Designing an antibody Fv against trigger factor

The target is the FKBP-type PPIase domain of trigger factor from Verminephrobacter eiseniae: GDGVTVDFEGKIDGEPFANGKAENFRFVIGEGPMPKEFEDAVRGMKSGESKTFPLAFPTQYHGQEVAGKTADFLVTVKKIESAHLP

The starting Fv has a heavy chain (HC) and a light chain (LC), each numbered sequentially: VH: QVQLQQSGPRLVRPSQTLSLTCAISGDSISNPKLSWSWIRQSPSRGLEWLGRTYYDDKWGNDYAVSVKSRITVNPDTSRNQFTLQLNSVTPEDTALYYCARSGYDDDDGSGIALHYWGQGTLVTVSS VL: QSALTQPASVSGSPGQSITISCTGTSSKGVSIDDVNWYQQHPDKAPKVLLYEVSKRPSGVSSRFSGSKSGNTASLTISGLQAEDQADYHCSSIIGLLEIVFGGGTKLTVL

The two are predicted to dock like this:
């Protein structure tokens, strides 16, 4: 997968929650520490693009205030890096 | 009351699969409030969380990026235990391996804090 | 190396207070909103001292306290005792799913 650099912020009912925000976070789609739903939302986005999408957390999720709930995530793609080599 | 008992070989040859087992007493591996992790510790890299398994209407896994291509963590509900399999090991995988539990039990649980740990198993990877 | 940076060592005398820091690297996506602290004596598994920054599990002395400011979490041990000599590890989250540990801090008492 491609490498992407994003800003993201999750909110429940308009309120941010612990560990729900990052800036200039780089990960490789398919390999990163993000849920599949997050990776799916980022697929096909272009540099500079922003998108809001829902993400449902499982009931045993480590963030107590979000476990079993659905958050709205705003993601902004800052940079896309192709996985090809010369 | 809650106890995690580890077992498995202490010597593994390069390119083989490292396999460890963690037996659980005092909890059920299928408890949907809990997660079951493997962690390792080495002098050069310190503590490294490797991955976990958990039940939420179905079995799920999360794995650390650094080992995701080689790791499998499986539950065994009939024996109330879970296993680590780490494929294609090299000497860099030599470490003290721990299993651990996190989760939202009624007591002092939390989502990421690992409140219960196994006794540790030192695994050496060498020819 | 680690997305969470700790000093390699700290020292103090019995009765004093010491603080161990744990600083997150924002470019690696690590958050300190929910930092945990572990104590580890030689040849033993880590033991949770604090979770969710400042909460103590049952049985952990009130001499252990936690706080955070900016991108740094702190573990403070007051009334330092000989048995506090151990390694101390912080831990948090990278992205949304991955647990990460700091490099560890060796505390020497006297």
């Amino acid at each position: 997968g491609d490498g992407v650099t994003v800003d993201f912020e999750g909110k429940i009912d308009g309120e941010p929650f612990a560990n729900g925000k990052a800036e200039n976070f780089r990960f490789v789609i398919g390999e990163g520490p993000m849920p599949k739903e997050f990776e799916d939302a980022v697929r096909g986005m272009k540099s500079g693009e922003s998108k809001t999408f829902p993400l449902a957390f499982p009931t045993q999720y480590h963030g107590q205030e979000v476990a079993g709930k659905t958050a709205d995530f705003l993601v902004t793609v800052k940079k896309i890096e192709s996985a090809h080599l010369p | 009351q809650v106890q995690l008992q580890q077992s498995g070989p202490r010597l593994v040859r390069p390119s083989q699969t490292l396999s460890l087992t963690c037996a659980i007493s005092g909890d059920s591996i299928s408890n949907p409030k809990l997660s079951w992790s493997w962690i390792r510790q080495s002098p050069s890299r310190g503590l490294e969380w490797l991955g976990r398994t958990y039940y939420d209407d179905k079995w799920g896994n999360d794995y650390a990026v650094s080992v995701k291509s080689r790791i499998t963590v499986n539950p065994d509900t009939s024996r109330n235990q879970f296993t680590l399999q780490l494929n294609s090991v090299t000497p860099e995988d030599t470490a003290l391996y721990y299993c651990a539990r996190s989760g939202y039990d009624d007591d002092d649980g939390s989502g990421i804090a690992l409140h219960y740990w196994g006794q540790g198993t030192l695994v050496t990877v060498s020819s | 190396q680690s997305a969470l940076t700790q000093p390699a060592s700290v020292s103090g005398s019995p009765g004093q207070s010491i603080t161990i820091s744990c600083t997150g690297t924002s470019s690696k996506g690590v958050s300190i909103d929910d930092v945990n602290w572990y104590q580890q004596h030689p040849d033993k598994a880590p033991k949770v001292l604090l979770y969710e920054v400042s909460k103590r599990p049952s049985g952990v002395s009130s001499r252990f306290s936690g706080s955070k400011s900016g991108n740094t979490a702190s573990l403070t041990i007051s009334g330092l005792q000989a048995e506090d000599q151990a390694d101390y590890h912080c831990s948090s989250i990278i992205g949304l799913l991955e647990i990460v540990f700091g490099g560890g801090t060796k505390l020497t008492v006297l």

All structures and outcomes here come from computed models of the complex, not from measurements.

What happens if we make LC p.Ser92Gln and LC p.Leu96Lys, both in CDR-L3? The calculation strongly disfavors this variant, and the starting design remains the baseline. LC Ser92 only grazes target Asn19, but LC Leu96 nestles against target Met34, Pro35 and Phe73. A charge in that oily patch is the likelier problem, although the changes come together and the variant cannot be placed reliably.

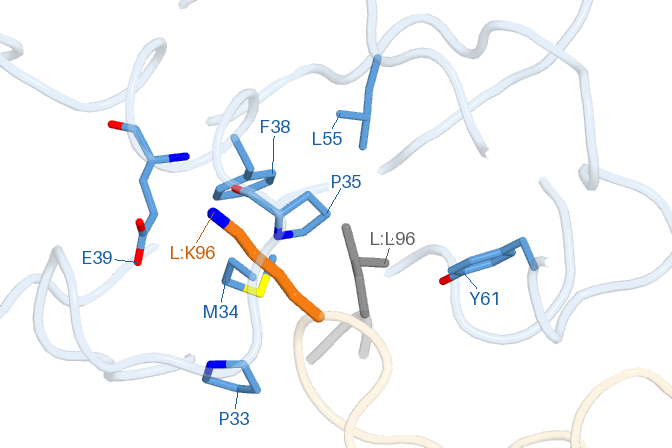
LC p.Leu96Lys is overlaid on the earlier pose, with the old side chain gray, the new one orange, and target residues including Met34, Pro35 and Tyr61 blue. Dashes in these pictures mark polar contacts in a single prediction; the discussion ignores those that don't recur across predictions.

How about two histidines, HC p.Gly111His in CDR-H3 and LC p.Asp34His in CDR-L1? The pair is disfavored. LC His34 rests against target His62, which the aspartate only brushed, while HC 111 stays marginal. Next door, LC Asp33 loses its hydrogen bond to the backbone of target Asn19, a cost that may outweigh the added packing.

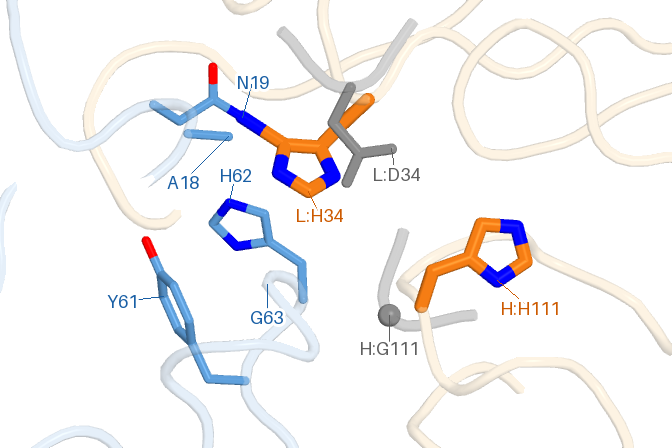
HC p.Gly111His and LC p.Asp34His appear with target Ala18, Asn19, Tyr61 and His62.

What does LC p.Ile94Phe do in CDR-L3? It is favored by the calculation and becomes the baseline. Isoleucine hardly reaches target Phe25 and Pro33, whereas phenylalanine lies against both, plausibly because its longer, flat side chain suits their rings. Elsewhere, hydrogen bonds form from the HC Pro32 backbone to target Thr59 and from HC Lys68 to the target Gly30 backbone, while HC Asp56 loses one to target Thr59.

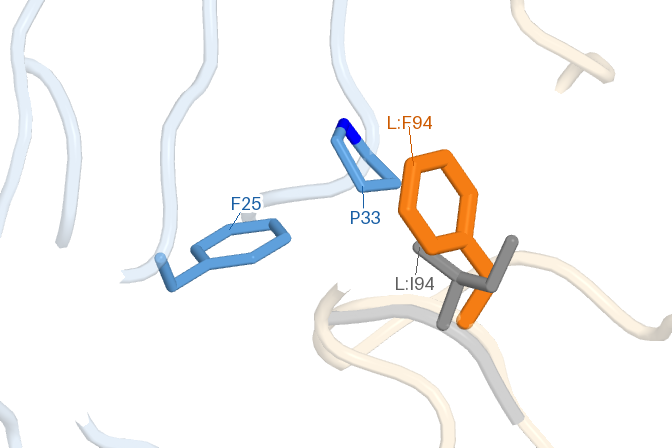
LC p.Ile94Phe is shown with target Phe25 and Pro33.

Suppose the ring moves along the loop, through LC p.Phe94Ile and LC p.Leu96Phe? This is heavily disfavored, and no dependable complex emerges. The first change gives up the aromatic contact but merely restores the starting residue, so the further damage points to LC Phe96. The pocket around the leucine, lined by target Phe8, Met34, Pro35 and Phe73, probably cannot accommodate a rigid ring.

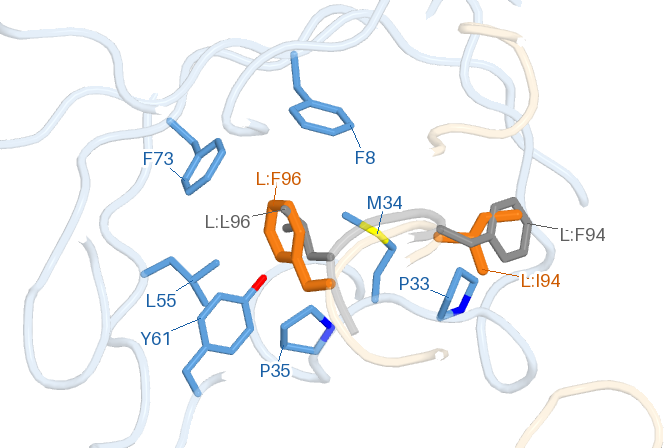
LC p.Leu96Phe and LC p.Phe94Ile appear with target Phe8, Pro33, Met34, Pro35 and Phe73.

What should we expect from HC p.Ala113Pro in CDR-H3 with LC p.Lys28Asp in CDR-L1? The calculation favors them, and both enter the baseline. The contacts do not explain why. HC 113 has no lasting contact with the target, and LC 28 only skims target Phe25, before and after. HC Tyr104 even loses a hydrogen bond to the target Gly63 backbone, and HC Ile112 its packing against target His62.

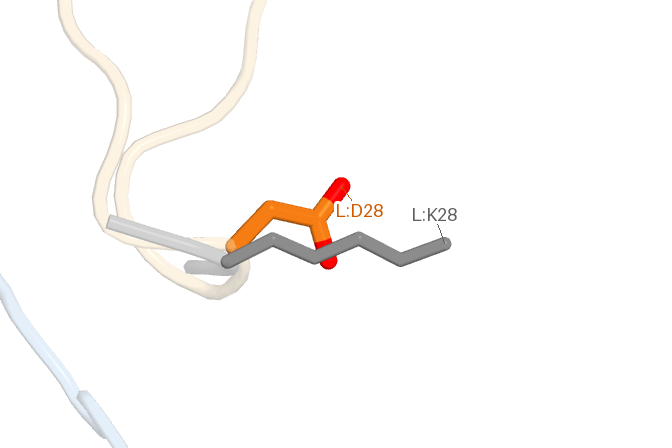
LC p.Lys28Asp is shown with no target residue near enough to draw.

And if HC p.Pro113Ala is combined with LC p.Glu98Ser in CDR-L3? That variant is disfavored. HC 113 still makes no stable contact, and either residue at LC 98 just grazes target Pro33. HC Tyr104 and HC Ile112 actually gain packing against target His62, so the contacts leave this result unexplained.

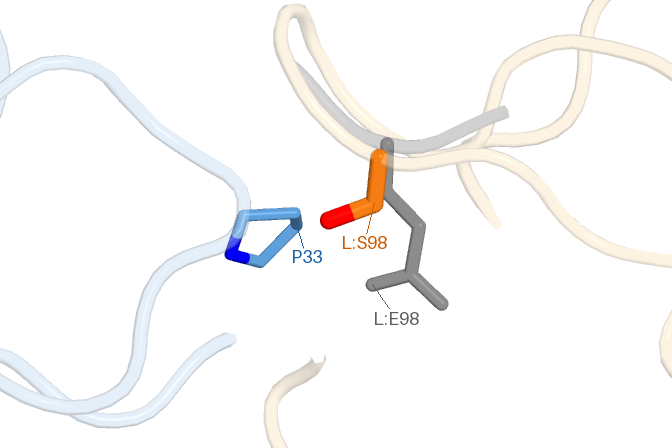
LC p.Glu98Ser is shown with target Pro33.

How does the design respond to HC p.Asp56Leu in CDR-H2 and LC p.Gly95Ile in CDR-L3? It is strongly disfavored, with no trustworthy pose. A leucine side chain cannot reproduce the aspartate's hydrogen bond to the target Thr59 backbone. LC Gly95 lies close to target Asn19, Phe25, Pro33 and Met34, where a branched side chain may not fit. Either change could be responsible.

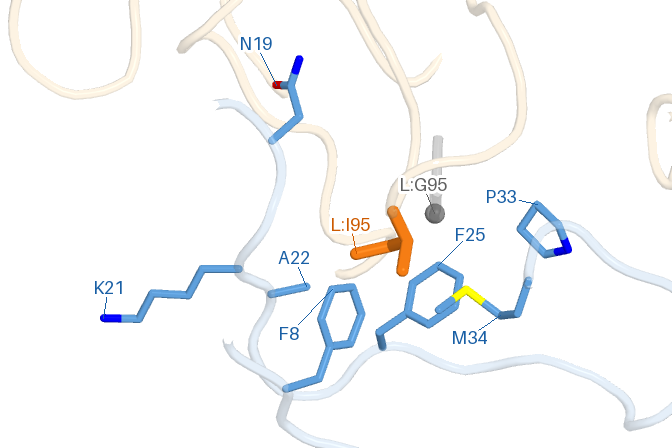
LC p.Gly95Ile is overlaid on the earlier pose, with target Asn19, Phe25, Pro33 and Met34.

What about HC p.Pro32Ala in CDR-H1 with LC p.Leu96Ile? The calculation disfavors the pair, though the contacts show no clear reason. HC Ala32 keeps the backbone hydrogen bond to target Thr59. LC Ile96 keeps the leucine's partners and adds packing against target Tyr61. Branching nearer the backbone might strain the fit, or losing proline might loosen CDR-H1.

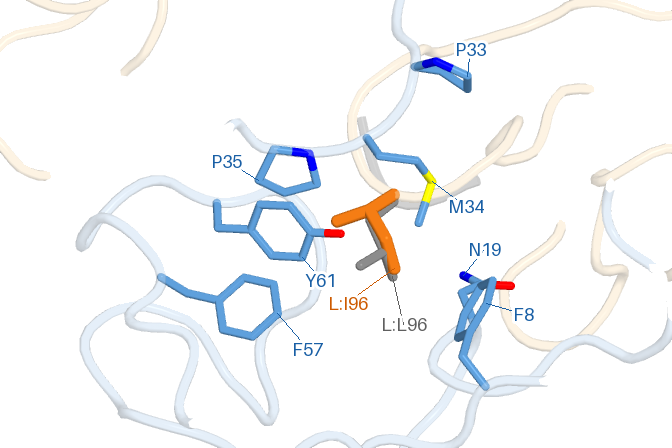
LC p.Leu96Ile appears with target Phe8, Met34, Pro35 and Tyr61.

Where do LC p.Ile93Tyr and LC p.Leu97Thr, both in CDR-L3, take us? They are favored, giving a new baseline. LC Tyr93 keeps the packing against target His62 but not against target Asn19. LC Thr97 gives up target Met34, stays against target Pro33 and Pro35, and adds a hydrogen bond to the former's backbone, which its hydroxyl makes possible. HC Ser35 also gains packing and a hydrogen bond with target Gln60. These polar links may explain the gain, but neither change can take sole credit.

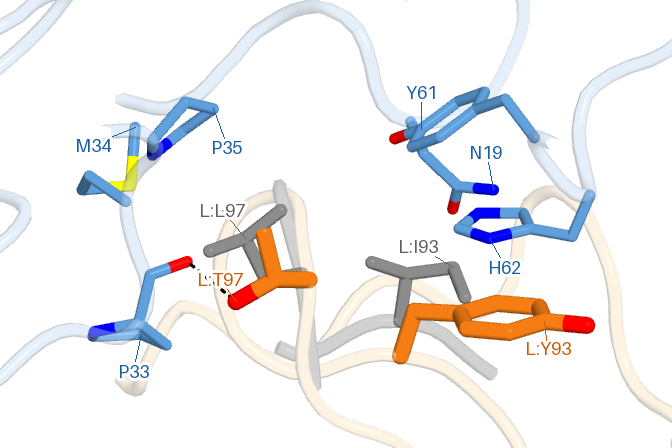
LC p.Leu97Thr and LC p.Ile93Tyr appear with target Asn19, Pro33, Pro35 and His62.

Do HC p.Asp56Glu and LC p.Thr97Ile shift the balance? The calculation is essentially indifferent, so the baseline stands. HC Glu56 adds a hydrogen bond to target Thr59, while LC Ile97 loses the hydroxyl's bond to target Pro33. The HC Pro32 bond to target Thr59 also goes, as does some packing against target Glu31 and Asn19. Gains and losses may roughly cancel.

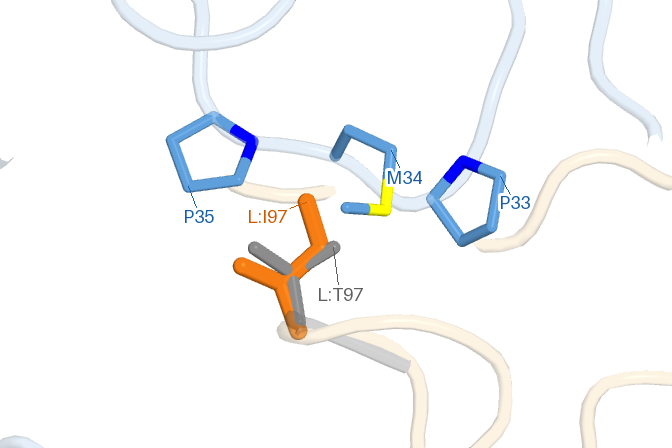
LC p.Thr97Ile is shown with target Pro33, Met34 and Pro35.

What does LC p.Tyr93His do on its own? It is disfavored. The histidine still leans on target His62 and even hydrogen-bonds to it, but HC Tyr104 loses its packing against target Tyr61. Perhaps the larger tyrosine ring supports the surrounding interface in a way that an extra hydrogen bond cannot replace.

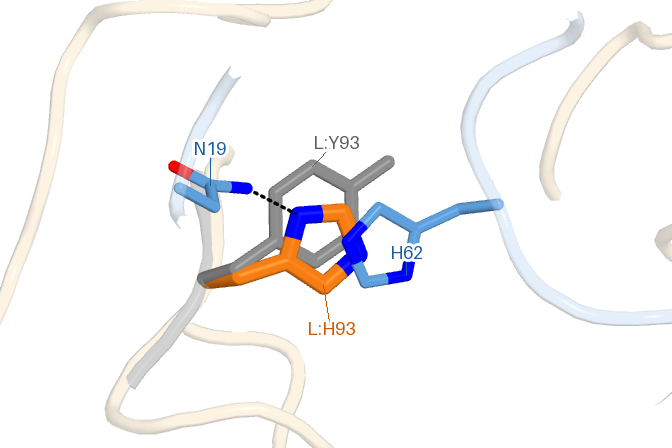
LC p.Tyr93His is shown with target Asn19 and His62.

How do HC p.Leu34Gln in CDR-H1 and LC p.Phe94Val fare? The calculation disfavors them. HC 34 scarcely meets target Gln60 either way, while LC Val94 retains target Phe25 but no longer reaches target Pro33. LC Asp33 also loses contacts with target Ala18 and Asn19, and HC Pro32 its backbone bond to target Gln60. Valine's short reach is a plausible cause, though it is not tested alone.

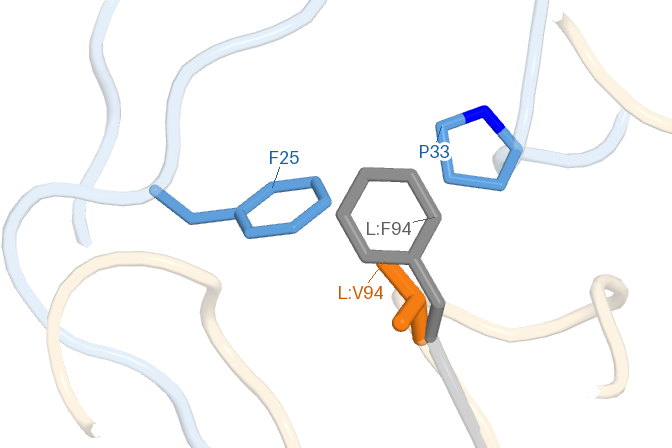
LC p.Phe94Val is shown with target Phe25 and Pro33.

What follows from HC p.Ser35Gly in CDR-H1 together with HC p.Asp56Thr? This combination is disfavored. Glycine loses the serine's packing and hydrogen bond with target Gln60. Threonine stays against target Pro58 but lets go of target Thr59, and HC Tyr104 loses its hold on target Gln60 and Tyr61. The heavy chain's polar side chains appear to help secure this whole target loop.

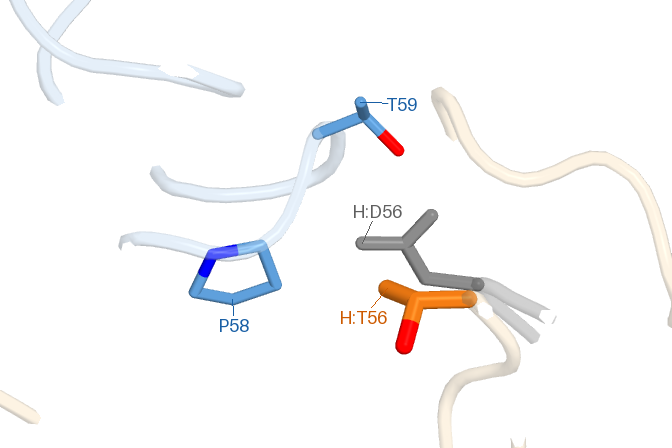
HC p.Asp56Thr is shown with target Pro58 and Thr59.

What is the effect of LC p.Ser27Ala in CDR-L1? It is neither clearly favored nor disfavored, and the baseline keeps serine. That serine only brushes target Asn24, and alanine makes no persistent contact, so there seems little to lose here.

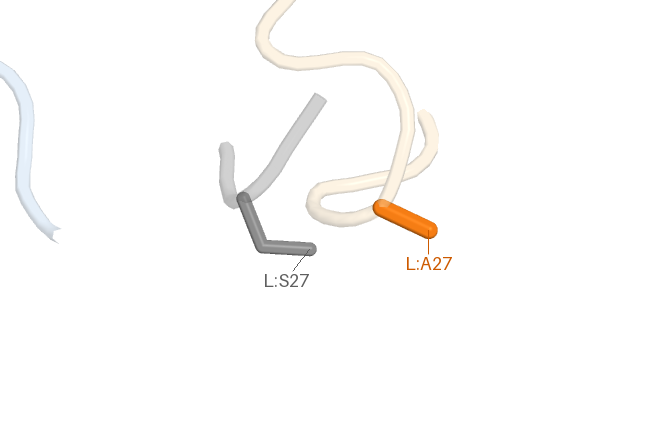
LC p.Ser27Ala is shown with the old binder overlaid on the new pose and no target residue close enough to draw.

What if we pair LC p.Tyr93Thr with LC p.Phe94Trp? The calculation disfavors the variant. LC Trp94 covers target Phe25 and Pro33 as phenylalanine does, but LC Thr93 hardly reaches target His62, and HC Tyr104 again loses packing against target Tyr61. New hydrogen bonds, from LC Asp34 to target His62 and from HC Tyr104 to the target Gly63 backbone, do not compensate. Losing the tyrosine probably matters, although tryptophan's bulk could contribute.

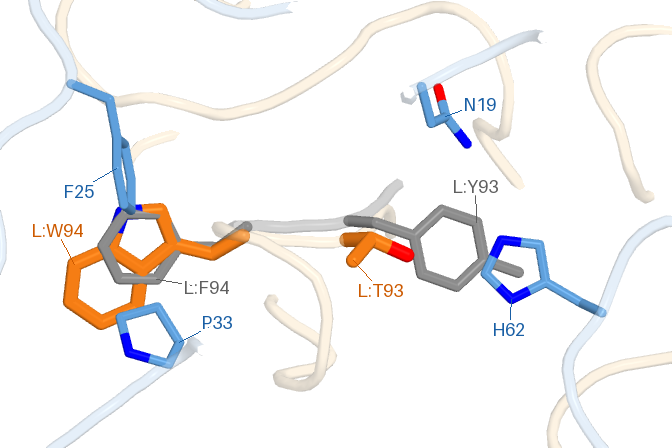
LC p.Phe94Trp and LC p.Tyr93Thr appear with target Asn19, Phe25, Pro33 and His62.

The best design, strongly favored over the start and with a confidently predicted interface, carries HC p.Ala113Pro and LC p.Lys28Asp, p.Ile93Tyr, p.Ile94Phe and p.Leu97Thr: VH: QVQLQQSGPRLVRPSQTLSLTCAISGDSISNPKLSWSWIRQSPSRGLEWLGRTYYDDKWGNDYAVSVKSRITVNPDTSRNQFTLQLNSVTPEDTALYYCARSGYDDDDGSGIPLHYWGQGTLVTVSS VL: QSALTQPASVSGSPGQSITISCTGTSSDGVSIDDVNWYQQHPDKAPKVLLYEVSKRPSGVSSRFSGSKSGNTASLTISGLQAEDQADYHCSSYFGLTEIVFGGGTKLTVL

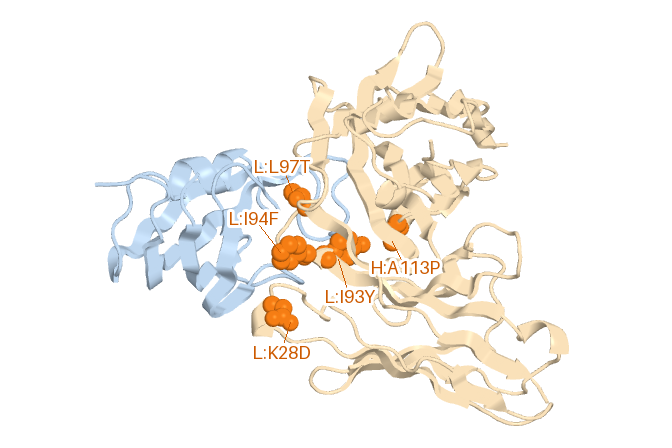
The final complex shows the target in pale blue, the binder in pale orange, and side chains that differ from the start as orange spheres.

So what does this target want from a binder? The predictions favor a CDR-L3 fitted around target Pro33 to Pro35, with backbone hydrogen bonds from LC 96 and 97 to target Pro33. They favor leucine in the hydrophobic pocket at LC 96, phenylalanine at LC 94 across target Phe25 and Pro33, and tyrosine at LC 93 against target His62. Paired changes suggest keeping glycine at LC 95 and threonine at LC 97, where isoleucine may also serve.

Along target Pro58 to His62, the favored models use a small hydroxyl at HC 35, an acidic side chain at HC 56, and the rings of HC Tyr54 and HC Tyr104, while polar CDR-L1 residues hold target Asn19. The predictions argue against a charge or a ring at LC 96, bulk at LC 95, smaller residues at LC 93 and 94, and stripping the hydrogen bonds to target Thr59 and Gln60.